# Changes to a minibinder for a Streptomyces SsgA family protein

The target is an SsgA family sporulation and cell division regulator from Streptomyces.

Target sequence: MTVHVETVLNVPLDDGRLMPTRMGIAAELTPTPGLVVFPKLIDLFDYDDTIWHVTHVATGRMLPIDFPTDAHASAYAAAVGDLADWTSPTPTIDVPALIARADVHDGTVHQRVLDALTRKEN

Starting binder sequence: NEEREEIERLARELEKVIERLEKKMEELEKEPPSKKAKRLFDFLALIKRSLMEKVEELESKSDEFQ

Modelled complex:
């Protein structure tokens, strides 16, 4: 189900800076309040709809996991609904639990997150 | 006063982004109909509306400075 939500997107300025700006977007609702789905943004002017992301509406930050379809992303969003209060702009997140659920939903975790988890164990 | 000038400069930057959005939307209207083109047009239109509102907000703040 597609709705209009207000979230944060980065606006590219002439000098190369990215300005975080609250703005309305069309996104797909998920069963978890505070999480929506839309395609991977290439920039403000285009997206790659072969890759789908779950986005935390309050901050505009995507969960760092690539999904092949909106249905996969939405099912994942439902599956992690109890891992945090996703309506909060500052959720406390069990990151290892979040990551552990990704492959069951055909999600590919971004490598920098996997590397960061390894670094914290040291 | 320097804050006012920066706010006005930022508004002009956003107007440039709005113009780029408008050009992309015009290009999409000239393409053959497709699912992606239609969805992208609608996505850009919402972004454009949001940025126009932000420009109005910045101009209002600029007017409040002495």
């Amino acid at each position: 189900m597609t709705v209009h939500v207000e979230t944060v997107l980065n606006v590219p300025l002439d000098d190369g800076r990215l300005m975080p700006t609250r703005m309305g977007i069309a996104a797909e609702l998920t069963p978890t309040p505070g999480l929506v789905v839309f395609p991977k943004l290439i920039d403000l002017f285009d997206y790659d709809d072969t890759i789908w992301h779950v986005t935390h509406v309050a901050t505009g930050r995507m969960l760092p996991i690539d999904f092949p379809t909106d249905a996969h992303a939405s099912a994942y969003a439902a599956a992690v609904g109890d891992l945090a209060d996703w309506t909060s702009p500052t959720p406390t997140i069990d990151v290892p639990a979040l990551i552990a659920r990704a492959d069951v939903h055909d999600g590919t975790v971004h490598q920098r997150v996997l590397d960061a988890l390894t670094r914290k164990e040291n | 006063n320097e804050e006012r000038e920066e706010i006005e400069r930022l508004a002009r930057e956003l107007e440039k982004v709005i113009e780029r959005l408008e050009k992309k939307m015009e290009e999409l209207e000239k393409e053959p109909p497709s699912k992606k083109a239609k969805r992208l047009f609608d996505f850009l239109a919402l972004i454009k509306r949001s940025l126009m509102e932000k420009v109005e907000e910045l101009e209002s703040k600029s007017d409040e400075f002495q």

All structures and binding effects described here were predicted by computation, not measured in a laboratory.

## The two helices around the target's Phe45 and Tyr47

The first variant changed binder Val17 to Leu and Lys36 to Leu, and ranked far lower than its parent, the starting sequence. In helix 1, Val17 had rested against the target's Val11 and Phe45, which Leu only grazed. In helix 2, Leu36 kept contact with target Tyr47 but lost the lysine's hydrogen bond to that backbone and its salt bridge to target Asp46. Either change could have been responsible.

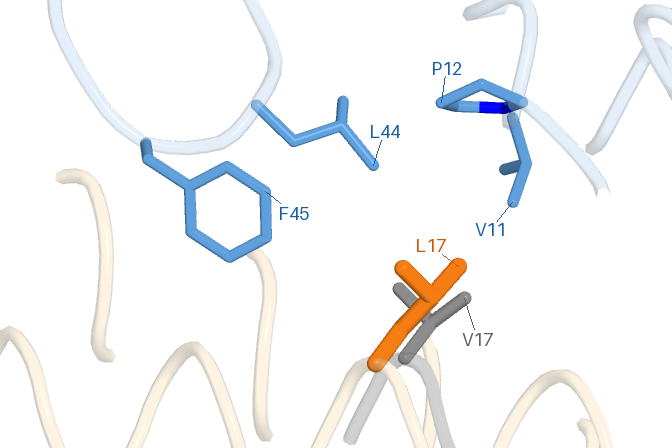
Binder Val17 to Leu near target Val11 and Phe45, with the old side chain gray, the new one orange and target residues blue. These views use one predicted model apiece and draw its polar contacts as dashes; a bond that most other predictions lack is treated as absent in the text.

Changing Val17 to Ile and Ser50 to Ala left the ranking about the same, and the parent sequence was kept. Ile17 lay against target Phe45 but no longer Val11. Ala50, in helix 2, still touched target Met23, though without the hydroxyl that had bonded to the backbone of target Gly24.

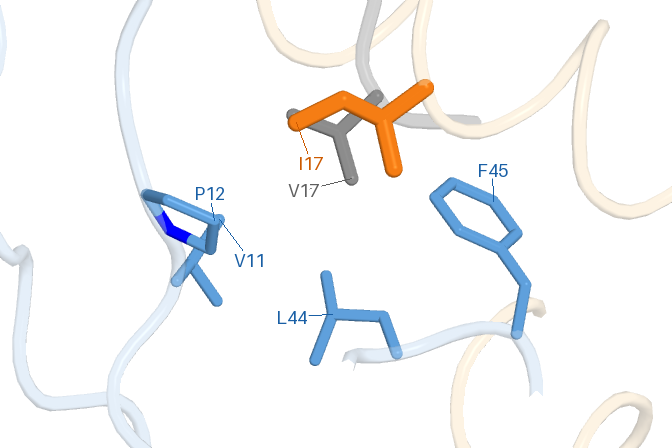
Binder Val17 to Ile beside target Val11, Pro12 and Phe45.

With Leu14 to Asp, Leu40 to Ile and Leu51 to Tyr, the modelled interface deteriorated sharply, and no reliable placement of the binder emerged. Leu14 had covered target Met19, Leu40 had leaned on target Asp46 and Tyr47, and Leu51 had skimmed a largely nonpolar patch. A charge beside methionine, altered branching or a bulky ring could each have disturbed the fit.

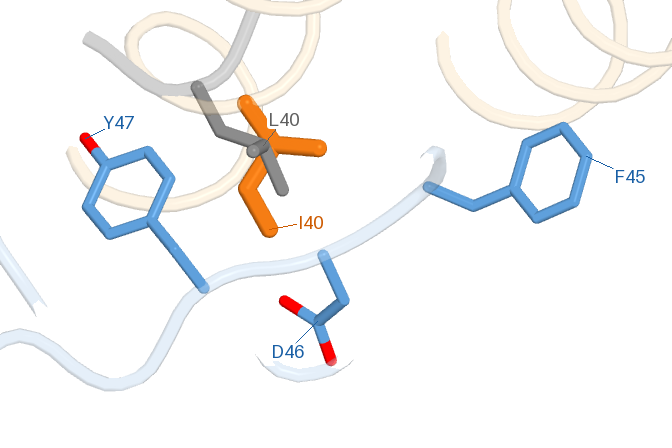
Binder Leu40 to Ile near target Phe45, Asp46 and Tyr47.

A variant combining Glu13 to Asp, Lys16 to Tyr and Arg20 to Asp, all in helix 1, ranked lower. Asp13 kept the hydrogen bond to the backbone of target Asp14, and Asp20 still touched target Phe45, but Tyr16 gave up the salt bridge to Asp14. Removing positive charge near this acidic loop may have hurt, although binder Lys36 also lost its polar contacts.

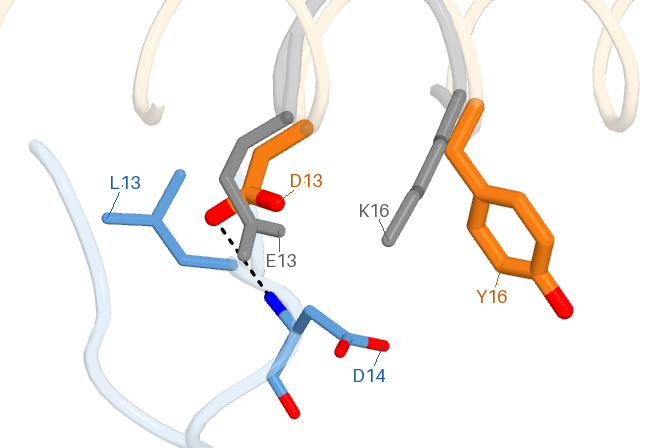
Binder Glu13 to Asp and Lys16 to Tyr beside target Leu13 and Asp14.

Arg20 to Ile together with Leu40 to Trp was predicted to bind much more weakly. The model could not settle on a bound arrangement. Arg20 had lain against target Phe45, and Leu40 had both touched target Tyr47 and hydrogen-bonded to it through the binder's backbone. Tryptophan was possibly too large for so close an approach.

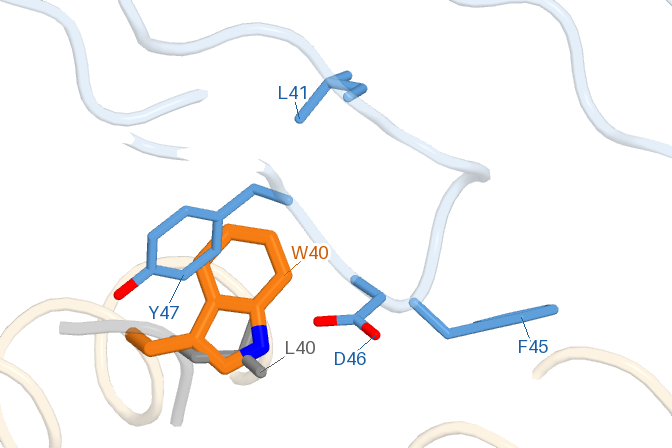
Binder Leu40 to Trp among target Leu41, Phe45, Asp46 and Tyr47.

## Helix 2 along the target's strands

The ranking fell steeply with Lys16 to Arg and Phe43 to Pro, leaving no trustworthy model of the complex. Arginine preserved the charge that had paired with target Asp14. Proline seemed the likelier culprit, since it removed a ring nestled against target Ile25, Leu41 and Tyr47, and it tends to break helices.

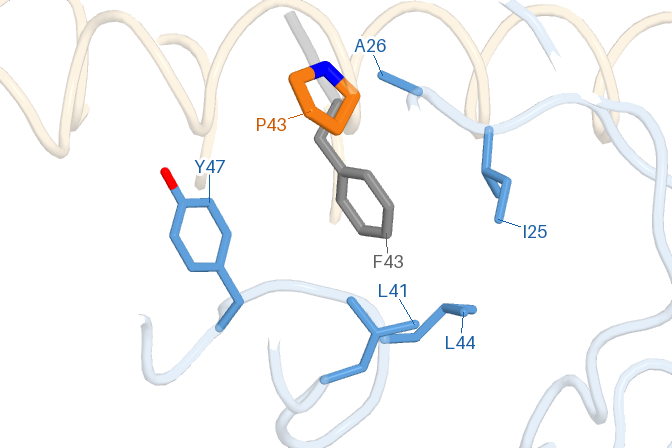
Binder Phe43 to Pro near target Ile25, Leu41 and Tyr47.

Changing binder Leu44 to Lys and Ile47 to Tyr greatly worsened the modelled interface, and the binder's position became uncertain. The leucine had met target Phe45, while the isoleucine had sat against the target's Leu9, Met23 and Leu44. These greasy surfaces probably suited a charge or a large polar ring poorly.

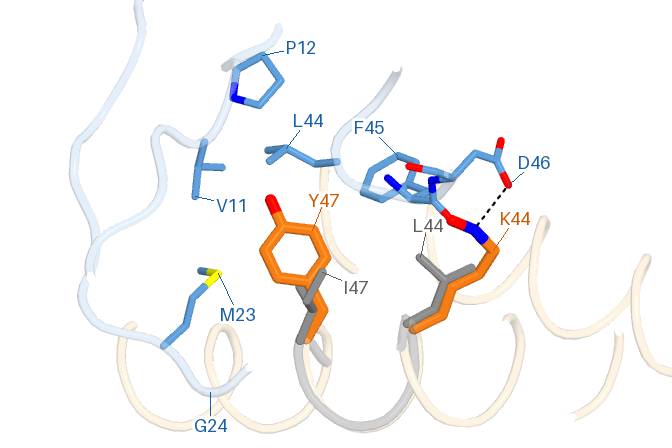
Binder Ile47 to Tyr and Leu44 to Lys near target Met23, Leu44 and Phe45.

Val17 to Ile, this time with Ser50 to Val, ranked far lower and yielded no dependable complex. Because Ile17 had been tolerated alongside Ala50, the comparison pointed to Val50. Serine had sat close to target Met23 and the Gly24 backbone, where a branched side chain may have lacked room.

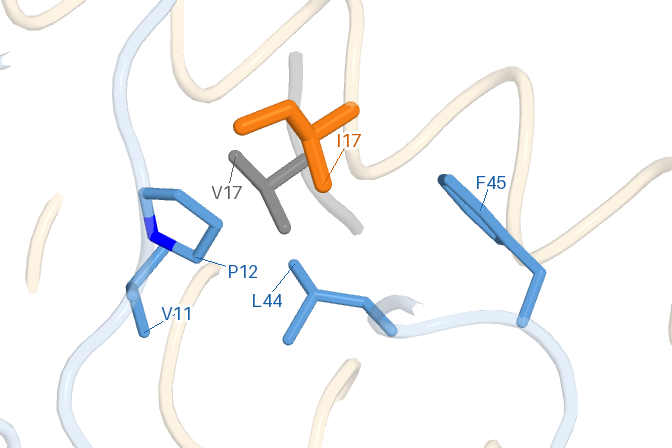
Binder Val17 to Ile near target Val11, Leu44 and Phe45.

The variant with Ile47 to Ala and Leu51 to Met was predicted to bind more weakly. Met51 made firmer contact with the target's Val11 and Leu44, but Ala47 only brushed target Met23 and Gly24. The added packing apparently did not make up for the space the isoleucine had filled.

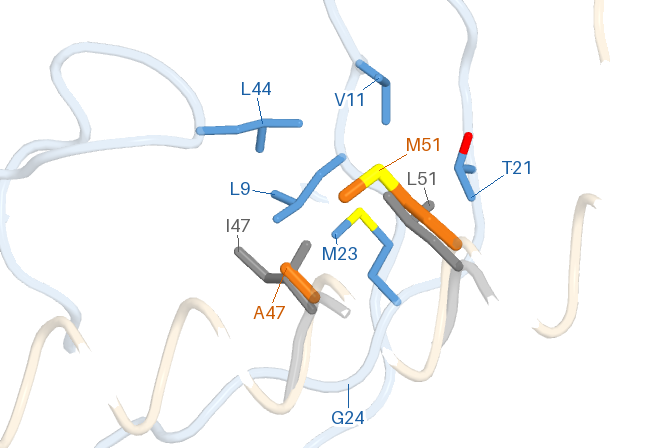
Binder Ile47 to Ala and Leu51 to Met near target Leu9, Val11, Met23 and Leu44.

Leu14 to Ile, Leu40 to Val and Leu46 to Ile together ranked far lower, with no credible binding geometry. The leucines had contacted, respectively, target Met19, target Asp46 and Tyr47, and target His4 with the Gly24 to Ala26 strand. Each replacement stayed nonpolar but branched nearer the backbone, suggesting that shape mattered at one or more of these sites.

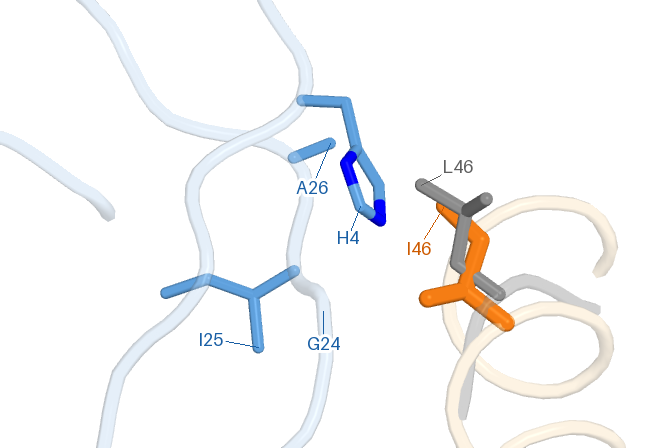
Binder Leu46 to Ile beside target His4, Gly24, Ile25 and Ala26.

Predicted binding was essentially unchanged by Glu13 to Asp, Lys36 to Arg and Leu44 to Val. Arg36 formed salt bridges with target Asp46 and Asp49 and kept the bond to the target's Tyr47 backbone. Val44 still touched target Phe45, while Asp13 lost its hydrogen bond to the target's Asp14 backbone. Gains and losses may have balanced, and the parent sequence stayed.

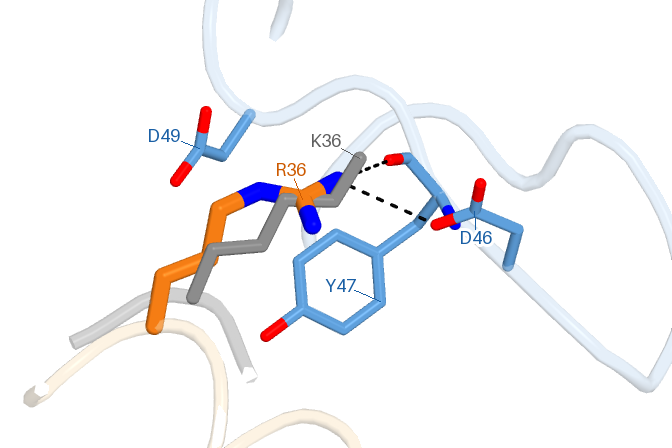
Binder Lys36 to Arg near target Asp46, Tyr47 and Asp49.

The modelled interface deteriorated with Arg9 to Lys, Leu40 to Ala and Ile47 to Ala. Lys9 eased away from the like-charged target Arg17, and Ala40 retained its backbone bond and contact with target Tyr47, though not with Asp46. Ala47 again hardly reached target Met23. Lost nonpolar bulk was a plausible cause.

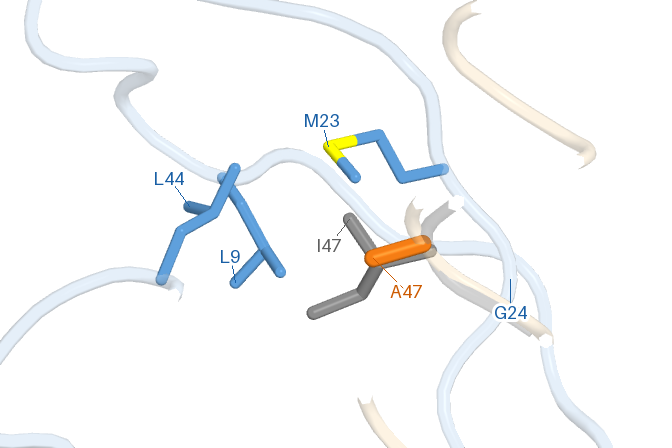
Binder Ile47 to Ala near target Leu9, Met23, Gly24 and Leu44.

Val17 to Ile paired with Leu46 to Ile ranked higher and became the parent sequence. Ile17 rested on target Phe45, and Ile46 stayed on target Gly24, Ile25 and Ala26 while leaving His4. Binder Arg39 switched its salt bridge from target Asp49 to Glu28. Since Ile17 had brought no gain with Ala50, Ile46 may have contributed, but it was never tested alone and the contacts gave no clear reason for the improvement.

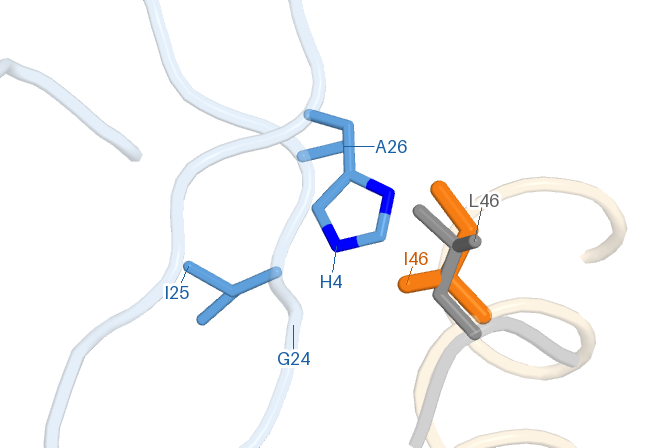
Binder Leu46 to Ile against target Gly24, Ile25 and Ala26, with His4 nearby.

## The interface rim and the target's Leu44–Phe45 loop

On this new parent, Arg9 to Lys, Leu10 to Ile and Asp42 to Glu improved the modelled interface, and all three were carried forward. Position 9 had no stable target contact before or after, and Ile10 covered target Leu13 and Met19 as leucine had. Glu42, in helix 2, hydrogen-bonded to target Thr2 and touched Ala26, where the shorter aspartate had made no lasting contact. That extra reach was the most evident explanation, though it was not isolated.

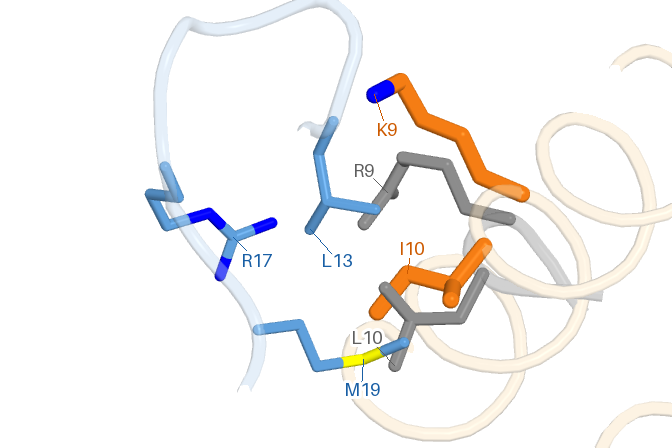
Binder Leu10 to Ile and Arg9 to Lys near target Leu13, Arg17 and Met19.

Glu6 to Asp with binder Leu44 to Phe ranked far below the updated parent sequence. Asp6, early in helix 1, kept the salt bridge to target Arg17, and Phe44 still met target Phe45. However, binder Lys36 and Leu40 lost their hydrogen bonds to target Tyr47, as though the larger ring had displaced helix 2.

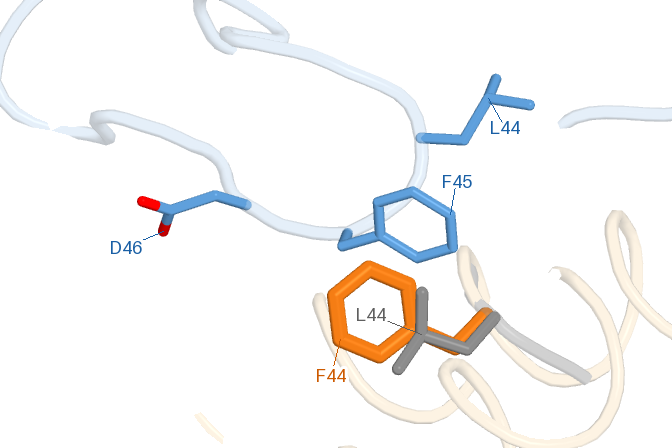
Binder Leu44 to Phe beside target Leu44, Phe45 and Asp46.

Much weaker binding was predicted for Leu44 to Phe combined with Ile47 to Asn. Phe44 remained on target Phe45, while Asn47 touched target Met23 and gained a hydrogen bond to the backbone of the target's Leu44. Yet binder Lys36 left target Asp46 and Tyr47 for Asp49, and a polar amide now occupied a nonpolar site.

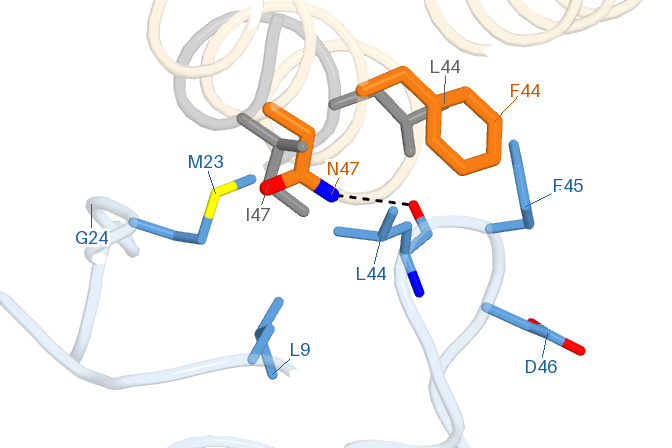
Binder Ile47 to Asn and Leu44 to Phe near target Met23, Leu44 and Phe45.

A variant carrying Ile7 to Asn, Lys23 to Glu and Leu44 to Phe also ranked far lower. Neither helix 1 position held a steady target contact before or after, although the changes could have affected the binder's fold. Phe44 stayed against target Phe45, and binder Leu40 lost its backbone bond to target Tyr47.

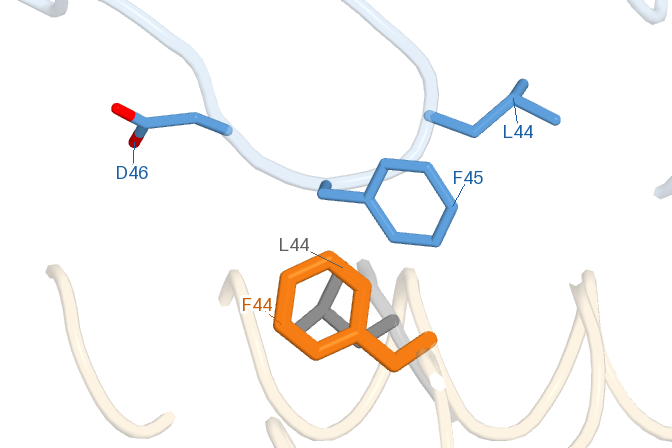
Binder Leu44 to Phe near target Phe45 and Asp46.

With Glu13 to Asp, Lys38 to Arg and Leu44 to Phe, the modelled interface deteriorated severely. Asp13 preserved the contacts with target Asp14, and position 38 stayed clear of the target. Phe44 touched target Phe45, but binder Lys36 lost its hold on target Asp46 and Tyr47. Every Phe44 variant had fared badly whatever accompanied it, which suggested that the ring was too bulky here.

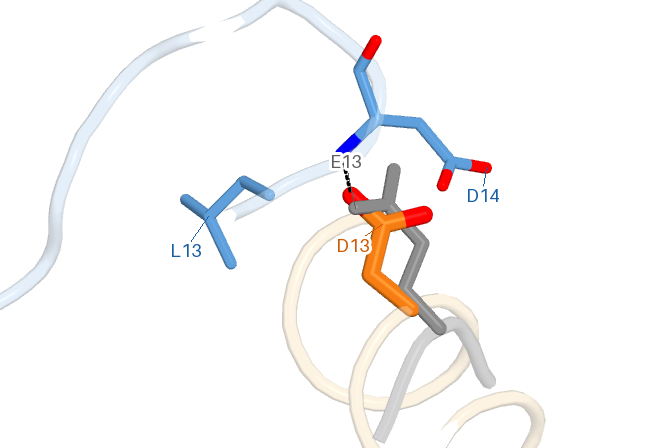
Binder Glu13 to Asp beside target Leu13 and Asp14.

## The interface as a whole

The best design carried Arg9 to Lys, Leu10 to Ile, Val17 to Ile, Asp42 to Glu and Leu46 to Ile. It ranked higher than the starting sequence, and its interface was predicted with confidence.

Final binder sequence: NEEREEIEKIARELEKIIERLEKKMEELEKEPPSKKAKRLFEFLAIIKRSLMEKVEELESKSDEFQ

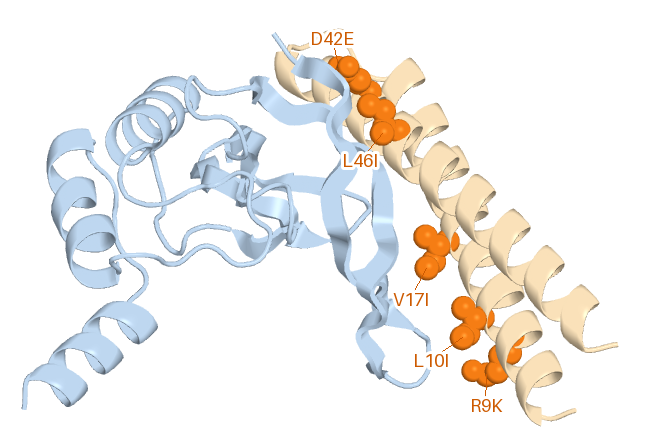
The final complex, with the target pale blue, the binder pale orange and the side chains that differ from the start as orange spheres.

The predictions favored a closely fitted nonpolar core. From helix 1, binder Ile10 and Leu14 covered target Met19, while Ile17, Arg20 and Leu21 gathered around target Phe45. From helix 2, Leu40 and Phe43 met target Tyr47, and Ile46 and Ile47 lay along the target's Met23 to Ala26 strand. Binder position 44 did best with a modest aliphatic side chain, Leu or Val, and position 50 with a small one, Ser or Ala.

At the edges, the models favored Lys or Arg at binder position 36, facing target Asp46 and the Tyr47 backbone, and probably Glu at 42, reaching target Thr2. They argued against Phe or Lys at binder position 44, Val at 50, Pro at 43, and replacing Leu40 or Ile47, although each of these was tested only alongside other changes.